# Mutating a nanobody against PaaI

The target is PaaI, a phenylacetic acid degradation protein from a Deltaproteobacteria bacterium. The site spans a helical region bearing Lys12, Glu13, Phe16 and Arg22, a short loop, and strands bearing Glu27, Thr29, Glu37, Asp41 and Arg97.

Target sequence: MMPPSQDHEWIKELFFRAAFVRDMGIELTCVGEDYVETALDITGRMTQQDGFVHAGVLATLADHTGGGAGWTACRRDQTVLSVEFKISMLRPAMGPRLRCRAEVIRAGKSVIFTEATVLGGDGREVARLTQTLAVVPIGIGNR

Starting nanobody: DVQLQASGGGSVQAGGSLRLSCVASQNISSFFSLGWYRQVPGSQRERVALIQFKYTLYAGSVEGRFTISRDNAKNSIYLQMNNLKPEDSAVYYCRALARDEYWGQGTQVTVSS

Modelled complex:
């Protein structure tokens, strides 16, 4: 396993640049070759009306983790934007802590396909997301 | 394998300050997240403060009063706690996060009125 801190600083910068991700408390736990792993401690604000983890929380976790995996297949002058994703809710999700792993399935010059698996607090798969990402430059004039 | 040693707890009157320290047995720059959690008996352990990359995150109840920091040269993580309140009384645990979670042994903070 590559050391997580020193060789992937630009992926960490892109991952944590999103205030929404930071405020939700999504944590990066591994950056590997063509994959990223994350985790999220569930708070009461994240539950839906029946006490399960809200589907939007699952989607945010899986989407951002997928973007993370996408960055592992990019050059440092590039980033990714979500074109589309589909999430399947496979089981009711419960805390206290969710884990997610996303992998690059196929990386082309302009498009990257990823897949993410979300595990609930009991370790069972609760959601699966497939994602298409566009590869775009981080423009110099980006203001 | 990763050992975290927490210290700096103690008793203090409300309004006072304490500084918690946590020394890691390996280079803390190798972790994705460093943080402090606290636990009151009978309750779940709650997150107090995190450092993730160059960003910090605080629980609402401590924001503006607590400051998390790190010193990579000393393999140390700190929590400066100002304007302490009785409800801040708890065992405070440091945590370092990679694929696995690594926890310190805890240090007791007691705030009296």

Nanobody residues are numbered sequentially along the chain. Every structure and binding outcome here is computed, and none comes from an experiment. Each candidate is made from the current lead, initially the starting nanobody, and compared with it. All mutations are in the binder.

## Arg99→Tyr + Glu101→Gln

In CDR3, binder Arg99 forms a salt bridge with target Glu37 and a backbone hydrogen bond with Thr29, while binder Glu101 pairs with target Arg97. Replacing them with tyrosine and glutamine leaves predicted binding about the same, and the lead stays.

Tyr99 only grazes the target, and Gln101 rests against target Arg97 without the charge pairing. Relief of the repulsion between binder Arg99 and target Arg101 may offset these losses.

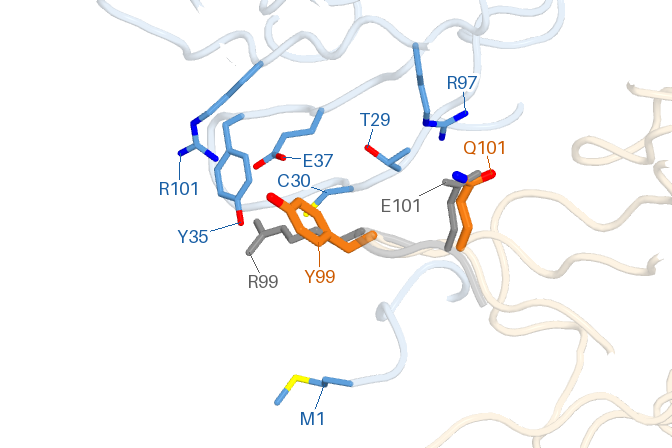
Arg99→Tyr + Glu101→Gln near target Thr29, Glu37, Arg97 and Arg101, with old side chains gray, new ones orange and target residues blue. In every panel, a dashed line is a polar contact in that particular model; some don't hold up in repeat predictions, and the text doesn't count them.

## Glu101→Tyr

Here tyrosine replaces the glutamate paired with target Arg97. The mutation is predicted to impair binding.

Tyr101 still touches that arginine but cannot form a salt bridge. Lost charge may be only part of the reason, since glutamine is tolerated here alongside Tyr99.

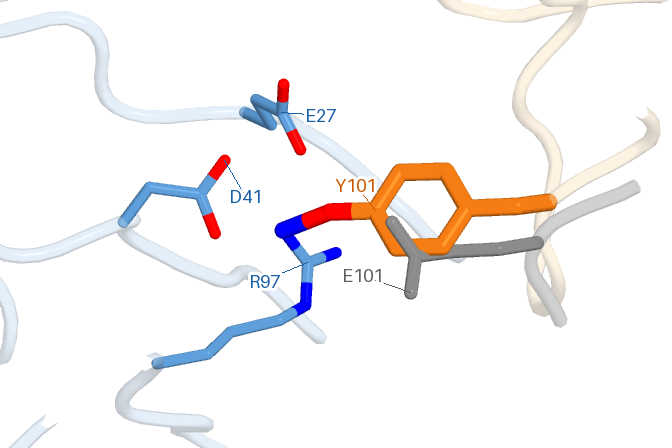
Glu101→Tyr beside target Glu27, Asp41 and Arg97.

## Ser30→Ala + Phe53→Lys

Ser30 in CDR1 brushes target Pro4 and Ser5, and Phe53 in CDR2 lies against target Lys12 and Glu13. With alanine and lysine in their places, the candidate is less likely to bind, by the model.

Ala30 makes no lasting contact, while Lys53 touches target Lys12 and forms a salt bridge with Glu9. New hydrogen bonds also appear elsewhere. Losing the ring's nonpolar surface may outweigh these gains, but the two mutations cannot be separated.

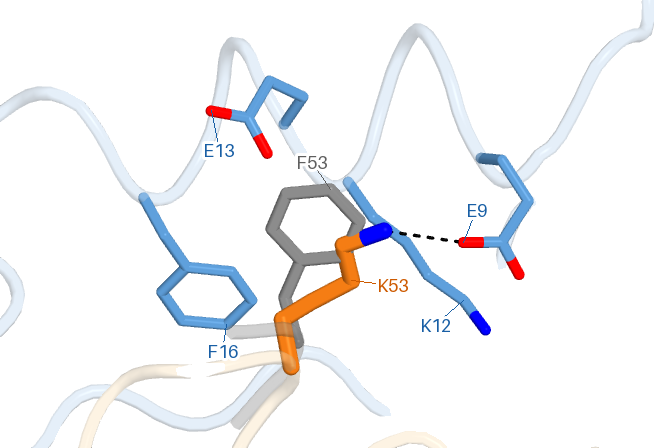
Phe53→Lys among target Glu9, Lys12, Glu13 and Phe16.

## Leu50→Arg + Tyr55→Arg

Arginine replaces two CDR2 residues: Leu50, which lightly touches target Glu27, and Tyr55, which rests on target Phe16 and Arg22. The model makes this candidate far less likely to bind.

No reliable binding arrangement emerges. Long, charged side chains may suit this surface poorly, particularly beside target Arg22.

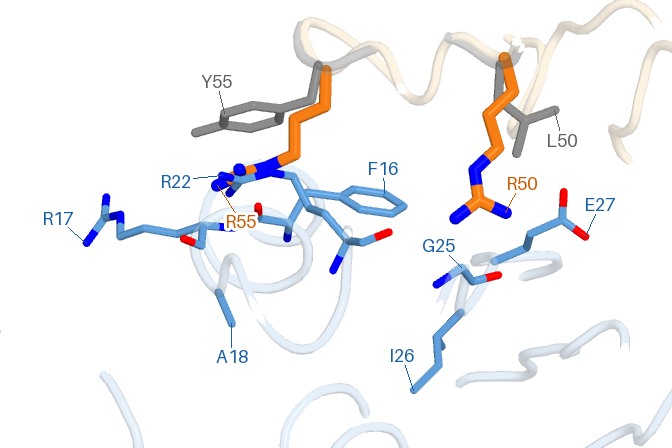
Leu50→Arg + Tyr55→Arg, overlaid on the lead's pose, near target Phe16, Arg22 and Glu27.

## Ala98→Gly + Arg99→Ser

Both mutations shrink CDR3 residues. Ala98 skims target Thr29, and binder Arg99 bonds to target Thr29 and Glu37. Together, the changes are predicted to impair binding severely.

Both new residues merely brush Thr29, and binder Glu101 loses its salt bridge to target Arg97. Tyr99 gives up the same bonds without a net penalty in the first candidate, so a looser, less bulky loop may be the difference.

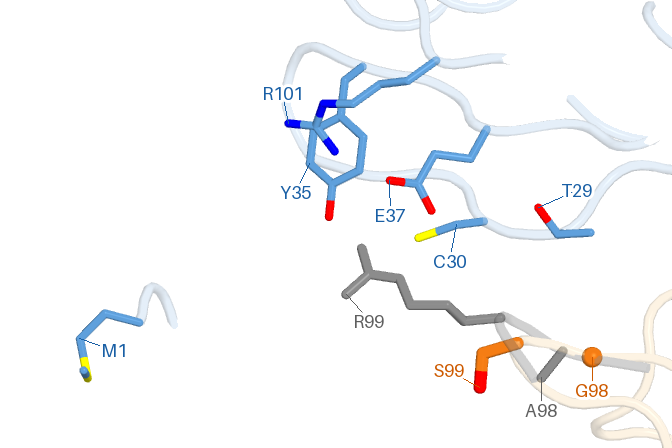
Ala98→Gly + Arg99→Ser near target Thr29, Cys30 and Glu37.

## Phe32→Ile

Phe32 in CDR1 reaches target Pro4, Lys12 and the stretch from Leu28 to Val31. Isoleucine makes the nanobody less likely to bind, by the model.

Ile32 keeps target Leu28 and Thr29 and gains Phe16, but loses the rest. The smaller, branched side chain probably covers this patch less well than a ring.

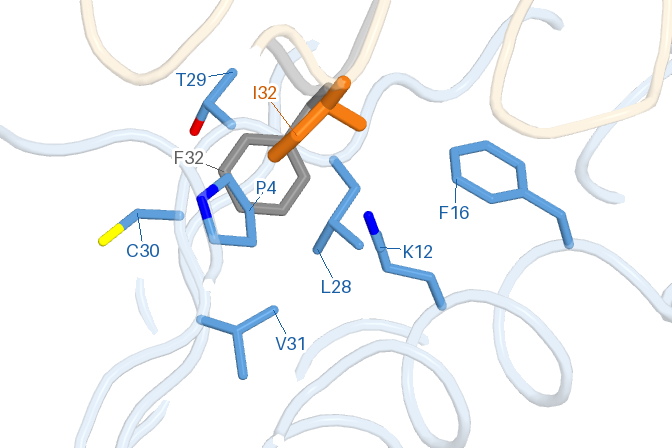
Phe32→Ile with target Pro4, Lys12, Phe16 and Leu28 to Val31.

## Phe53→Leu + Leu97→Asp

Leucine replaces Phe53, which lies on target Lys12 and Glu13, and aspartate replaces CDR3 Leu97, which touches target Glu27 and Thr29. The pair is predicted to improve binding, and this candidate becomes the current lead.

Leu53 settles against target Lys12 and Phe16, while Asp97 has no stable partner. Elsewhere, binder Ser33 and Arg47 gain a hydrogen bond and a salt bridge, respectively, to target Glu27, and binder Tyr37 hydrogen bonds to target Asp41. The nanobody may sit better overall, though neither mutation can be credited alone.

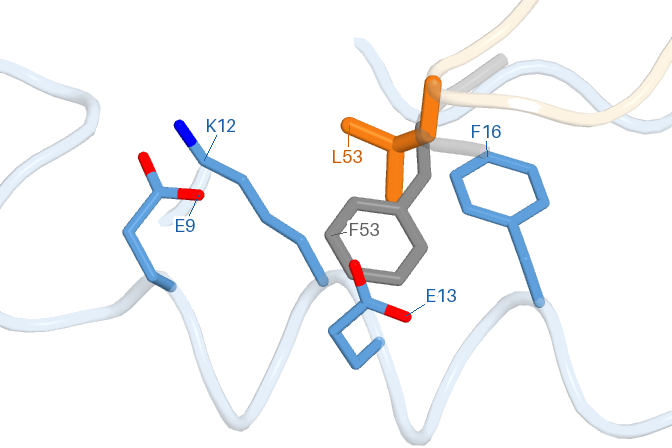
Phe53→Leu beside target Lys12, Glu13 and Phe16.

## Tyr55→Lys

Lysine replaces the ring lying against target Phe16 and Arg22. A large loss of binding is predicted.

The model cannot place the nanobody with confidence. Lysine probably sacrifices aromatic packing while bringing a positive charge near the target's arginine.

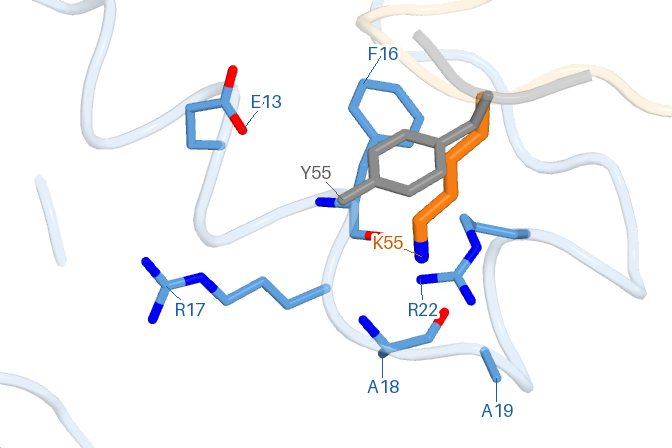
Tyr55→Lys, overlaid on the lead's pose, near target Phe16 and Arg22.

## Arg99→His

In the current lead, binder Arg99 touches target Thr29 and Cys30, pairs with Glu37, and hydrogen bonds through its backbone to the target's own Arg99. With histidine, the candidate is more likely to bind, by the model, and is carried forward as the lead.

His99 makes a backbone-to-backbone hydrogen bond with target Thr29 and another hydrogen bond with Glu37. Binder Asp97 now touches Thr29 and forms a salt bridge with target Arg99. A compact, mostly neutral side chain may let the loop settle beside these arginine-rich strands.

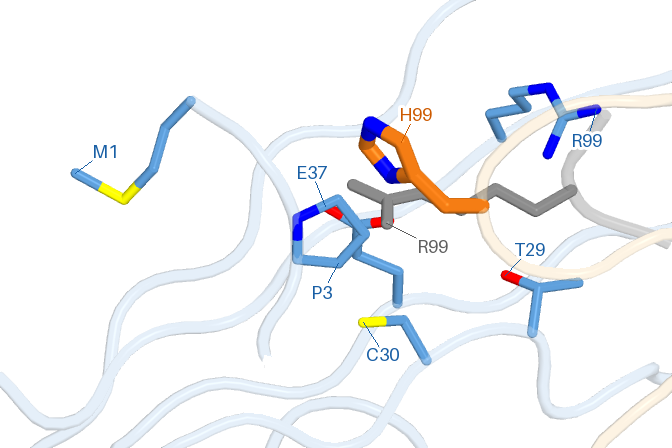
Binder Arg99→His with target Thr29, Cys30, Glu37 and Arg99.

## Arg95→Tyr + His99→Met

Arg95 in CDR3 forms a salt bridge with target Glu27, close to the like-charged target Arg97. His99 bonds to target Thr29 and Glu37. Introducing tyrosine and methionine is predicted to impair binding greatly.

The complex has no dependable geometry. Removing polar partners for both glutamates is a plausible cause, with each mutation's share unknown.

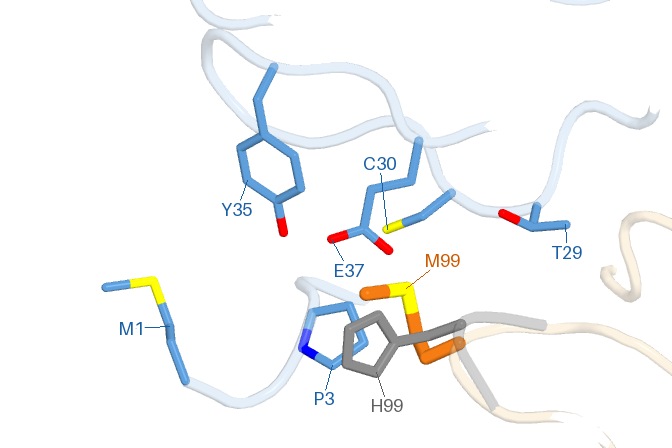
His99→Met, overlaid on the lead's pose, near target Thr29 and Glu37.

## Arg95→Gly

This mutation alone removes the CDR3 side chain paired with target Glu27. By the model, binding becomes much less likely.

Gly95 makes no lasting contact, the nanobody shifts, and binder Tyr37 loses target Asp41, although other contacts form. The salt bridge appears to help orient the binder, despite the positive charge nearby.

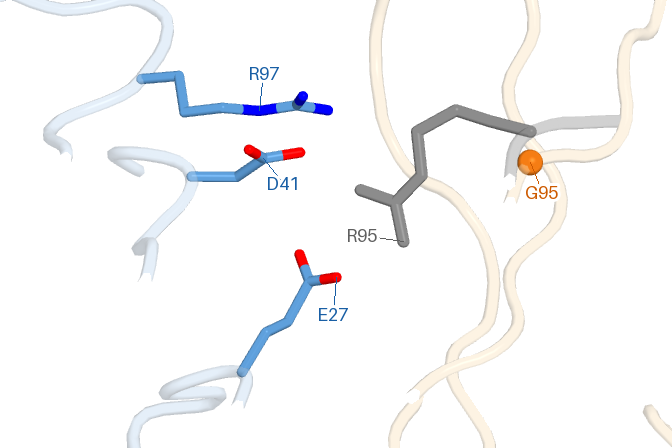
Arg95→Gly with target Glu27, Asp41 and Arg97.

## Ser33→Met

Ser33 in CDR1 sits against target Glu27 and hydrogen bonds to it. Methionine is predicted to impair binding sharply.

Met33 finds no steady partner, and binder Arg47 also loses its salt bridge to Glu27. New contacts with target Gly25 and Pro96 arise elsewhere. A long nonpolar side chain probably disrupts the polar network around the glutamate.

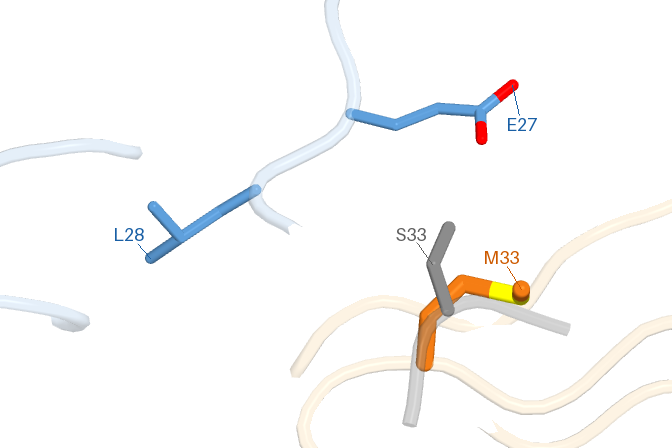
Ser33→Met beside target Glu27 and Leu28.

## Leu50→Arg

Leu50 now lies against target Gly25 and Glu27. Changing it alone to arginine leaves the candidate far less likely to bind, by the model.

No convincing placement is found. Although the glutamate offers an opposite charge, arginine may be too long here, or may crowd binder Arg47 and Arg95, which already pair with it.

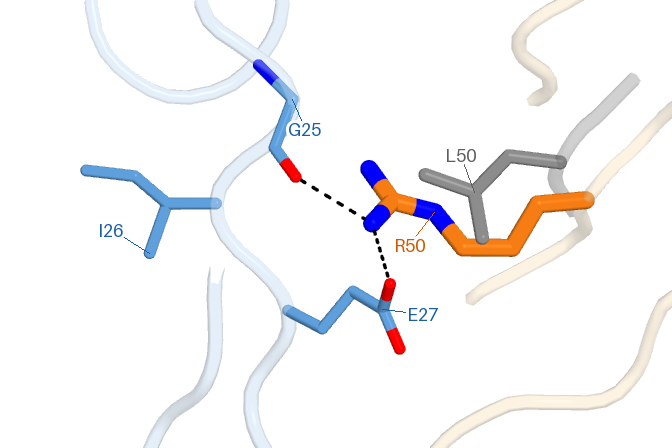
Leu50→Arg, overlaid on the lead's pose, near target Gly25, Ile26 and Glu27.

## Tyr55→Val + His99→Leu

Aliphatic residues replace Tyr55, which covers target Phe16 and Arg22, and His99, which bonds to target Thr29 and Glu37. Predicted binding falls steeply.

The nanobody's position becomes uncertain. Valine lacks the ring's reach and leucine's side chain cannot hydrogen bond, so either could contribute.

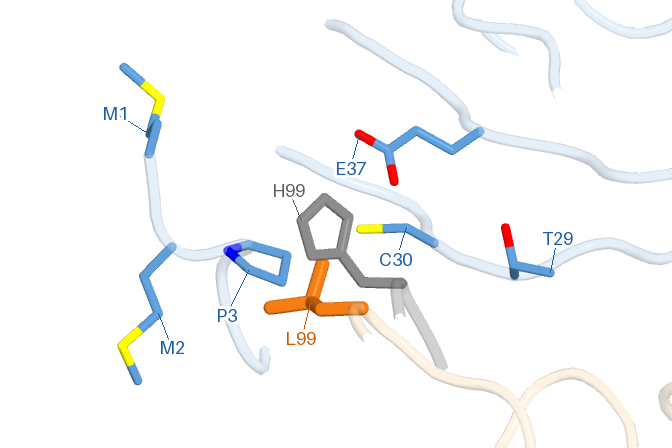
His99→Leu, overlaid on the lead's pose, near target Thr29, Cys30 and Glu37.

## Tyr55→Arg + Arg95→Ser

This candidate changes both the ring against target Phe16 and Arg22 and the arginine paired with target Glu27. It is much less likely to bind, by the model.

No trustworthy complex results. This agrees with the single mutations at both positions, which suggest that each original side chain matters.

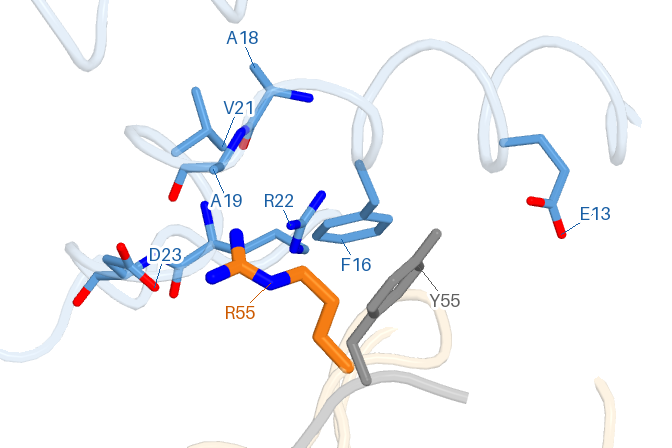
Tyr55→Arg, overlaid on the lead's pose, near target Phe16, Arg22 and Asp23.

## Leu50→Phe

A larger nonpolar residue replaces the leucine touching target Gly25 and Glu27. The mutation is predicted to impair binding.

Phe50 keeps both contacts, and binder Phe31 gains some, but binder Gln52 loses its hydrogen bond to the backbone of target Ile26. The added bulk may nudge CDR2 out of place.

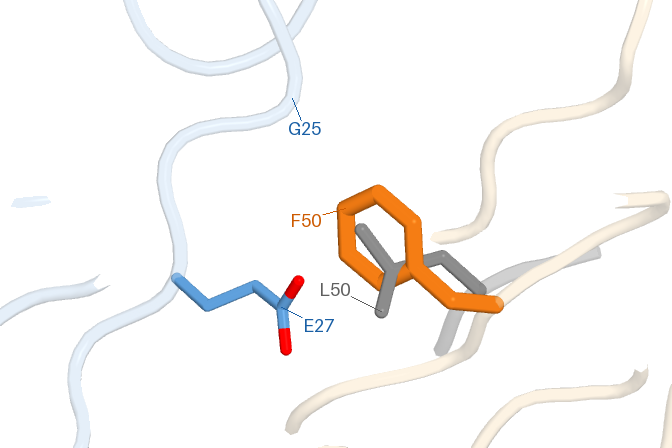
Leu50→Phe against target Gly25 and Glu27.

## The design with Phe53→Leu + Leu97→Asp + Arg99→His

The best design carries these three mutations. It is more likely to bind than the starting nanobody, by the model, and its interface is predicted with confidence.

Final sequence: DVQLQASGGGSVQAGGSLRLSCVASQNISSFFSLGWYRQVPGSQRERVALIQLKYTLYAGSVEGRFTISRDNAKNSIYLQMNNLKPEDSAVYYCRADAHDEYWGQGTQVTVSS

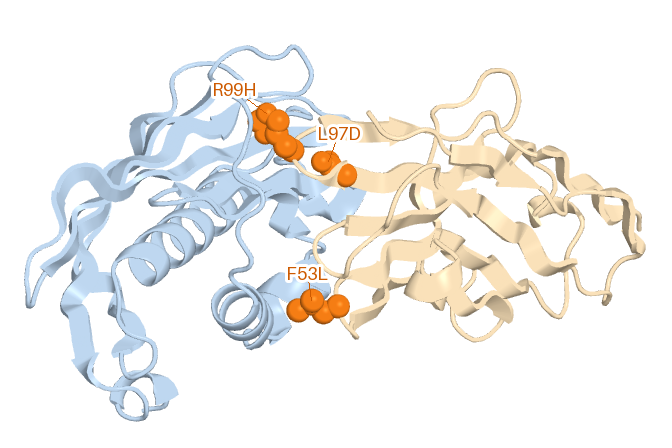
The final complex, with the target pale blue, the binder pale orange and the mutated side chains as orange spheres.

## What this target wants from a binder

The predictions favor a polar network around target Glu27, supplied by small Ser33 and positively charged Arg47 and Arg95. The framework's Tyr37 and Arg47 also engage target Asp41. Along the strands, they favor a compact hydrogen-bonding histidine at binder position 99, with acidic Asp97 and Glu101 facing the target's arginines.

In CDR2, they favor aromatic Tyr55 and nonpolar Leu53 around target Phe16, a medium-sized Leu50, and Gln52 bonding to the target's backbone. In CDR1, Phe32 is preferred to isoleucine in the starting design, though it is not a main contact in the final one.

The changes to avoid, by the model, are positive charge at binder positions 50 or 55, extra bulk at 33 or 50, removing Arg95, and shrinking positions 98 and 99 together.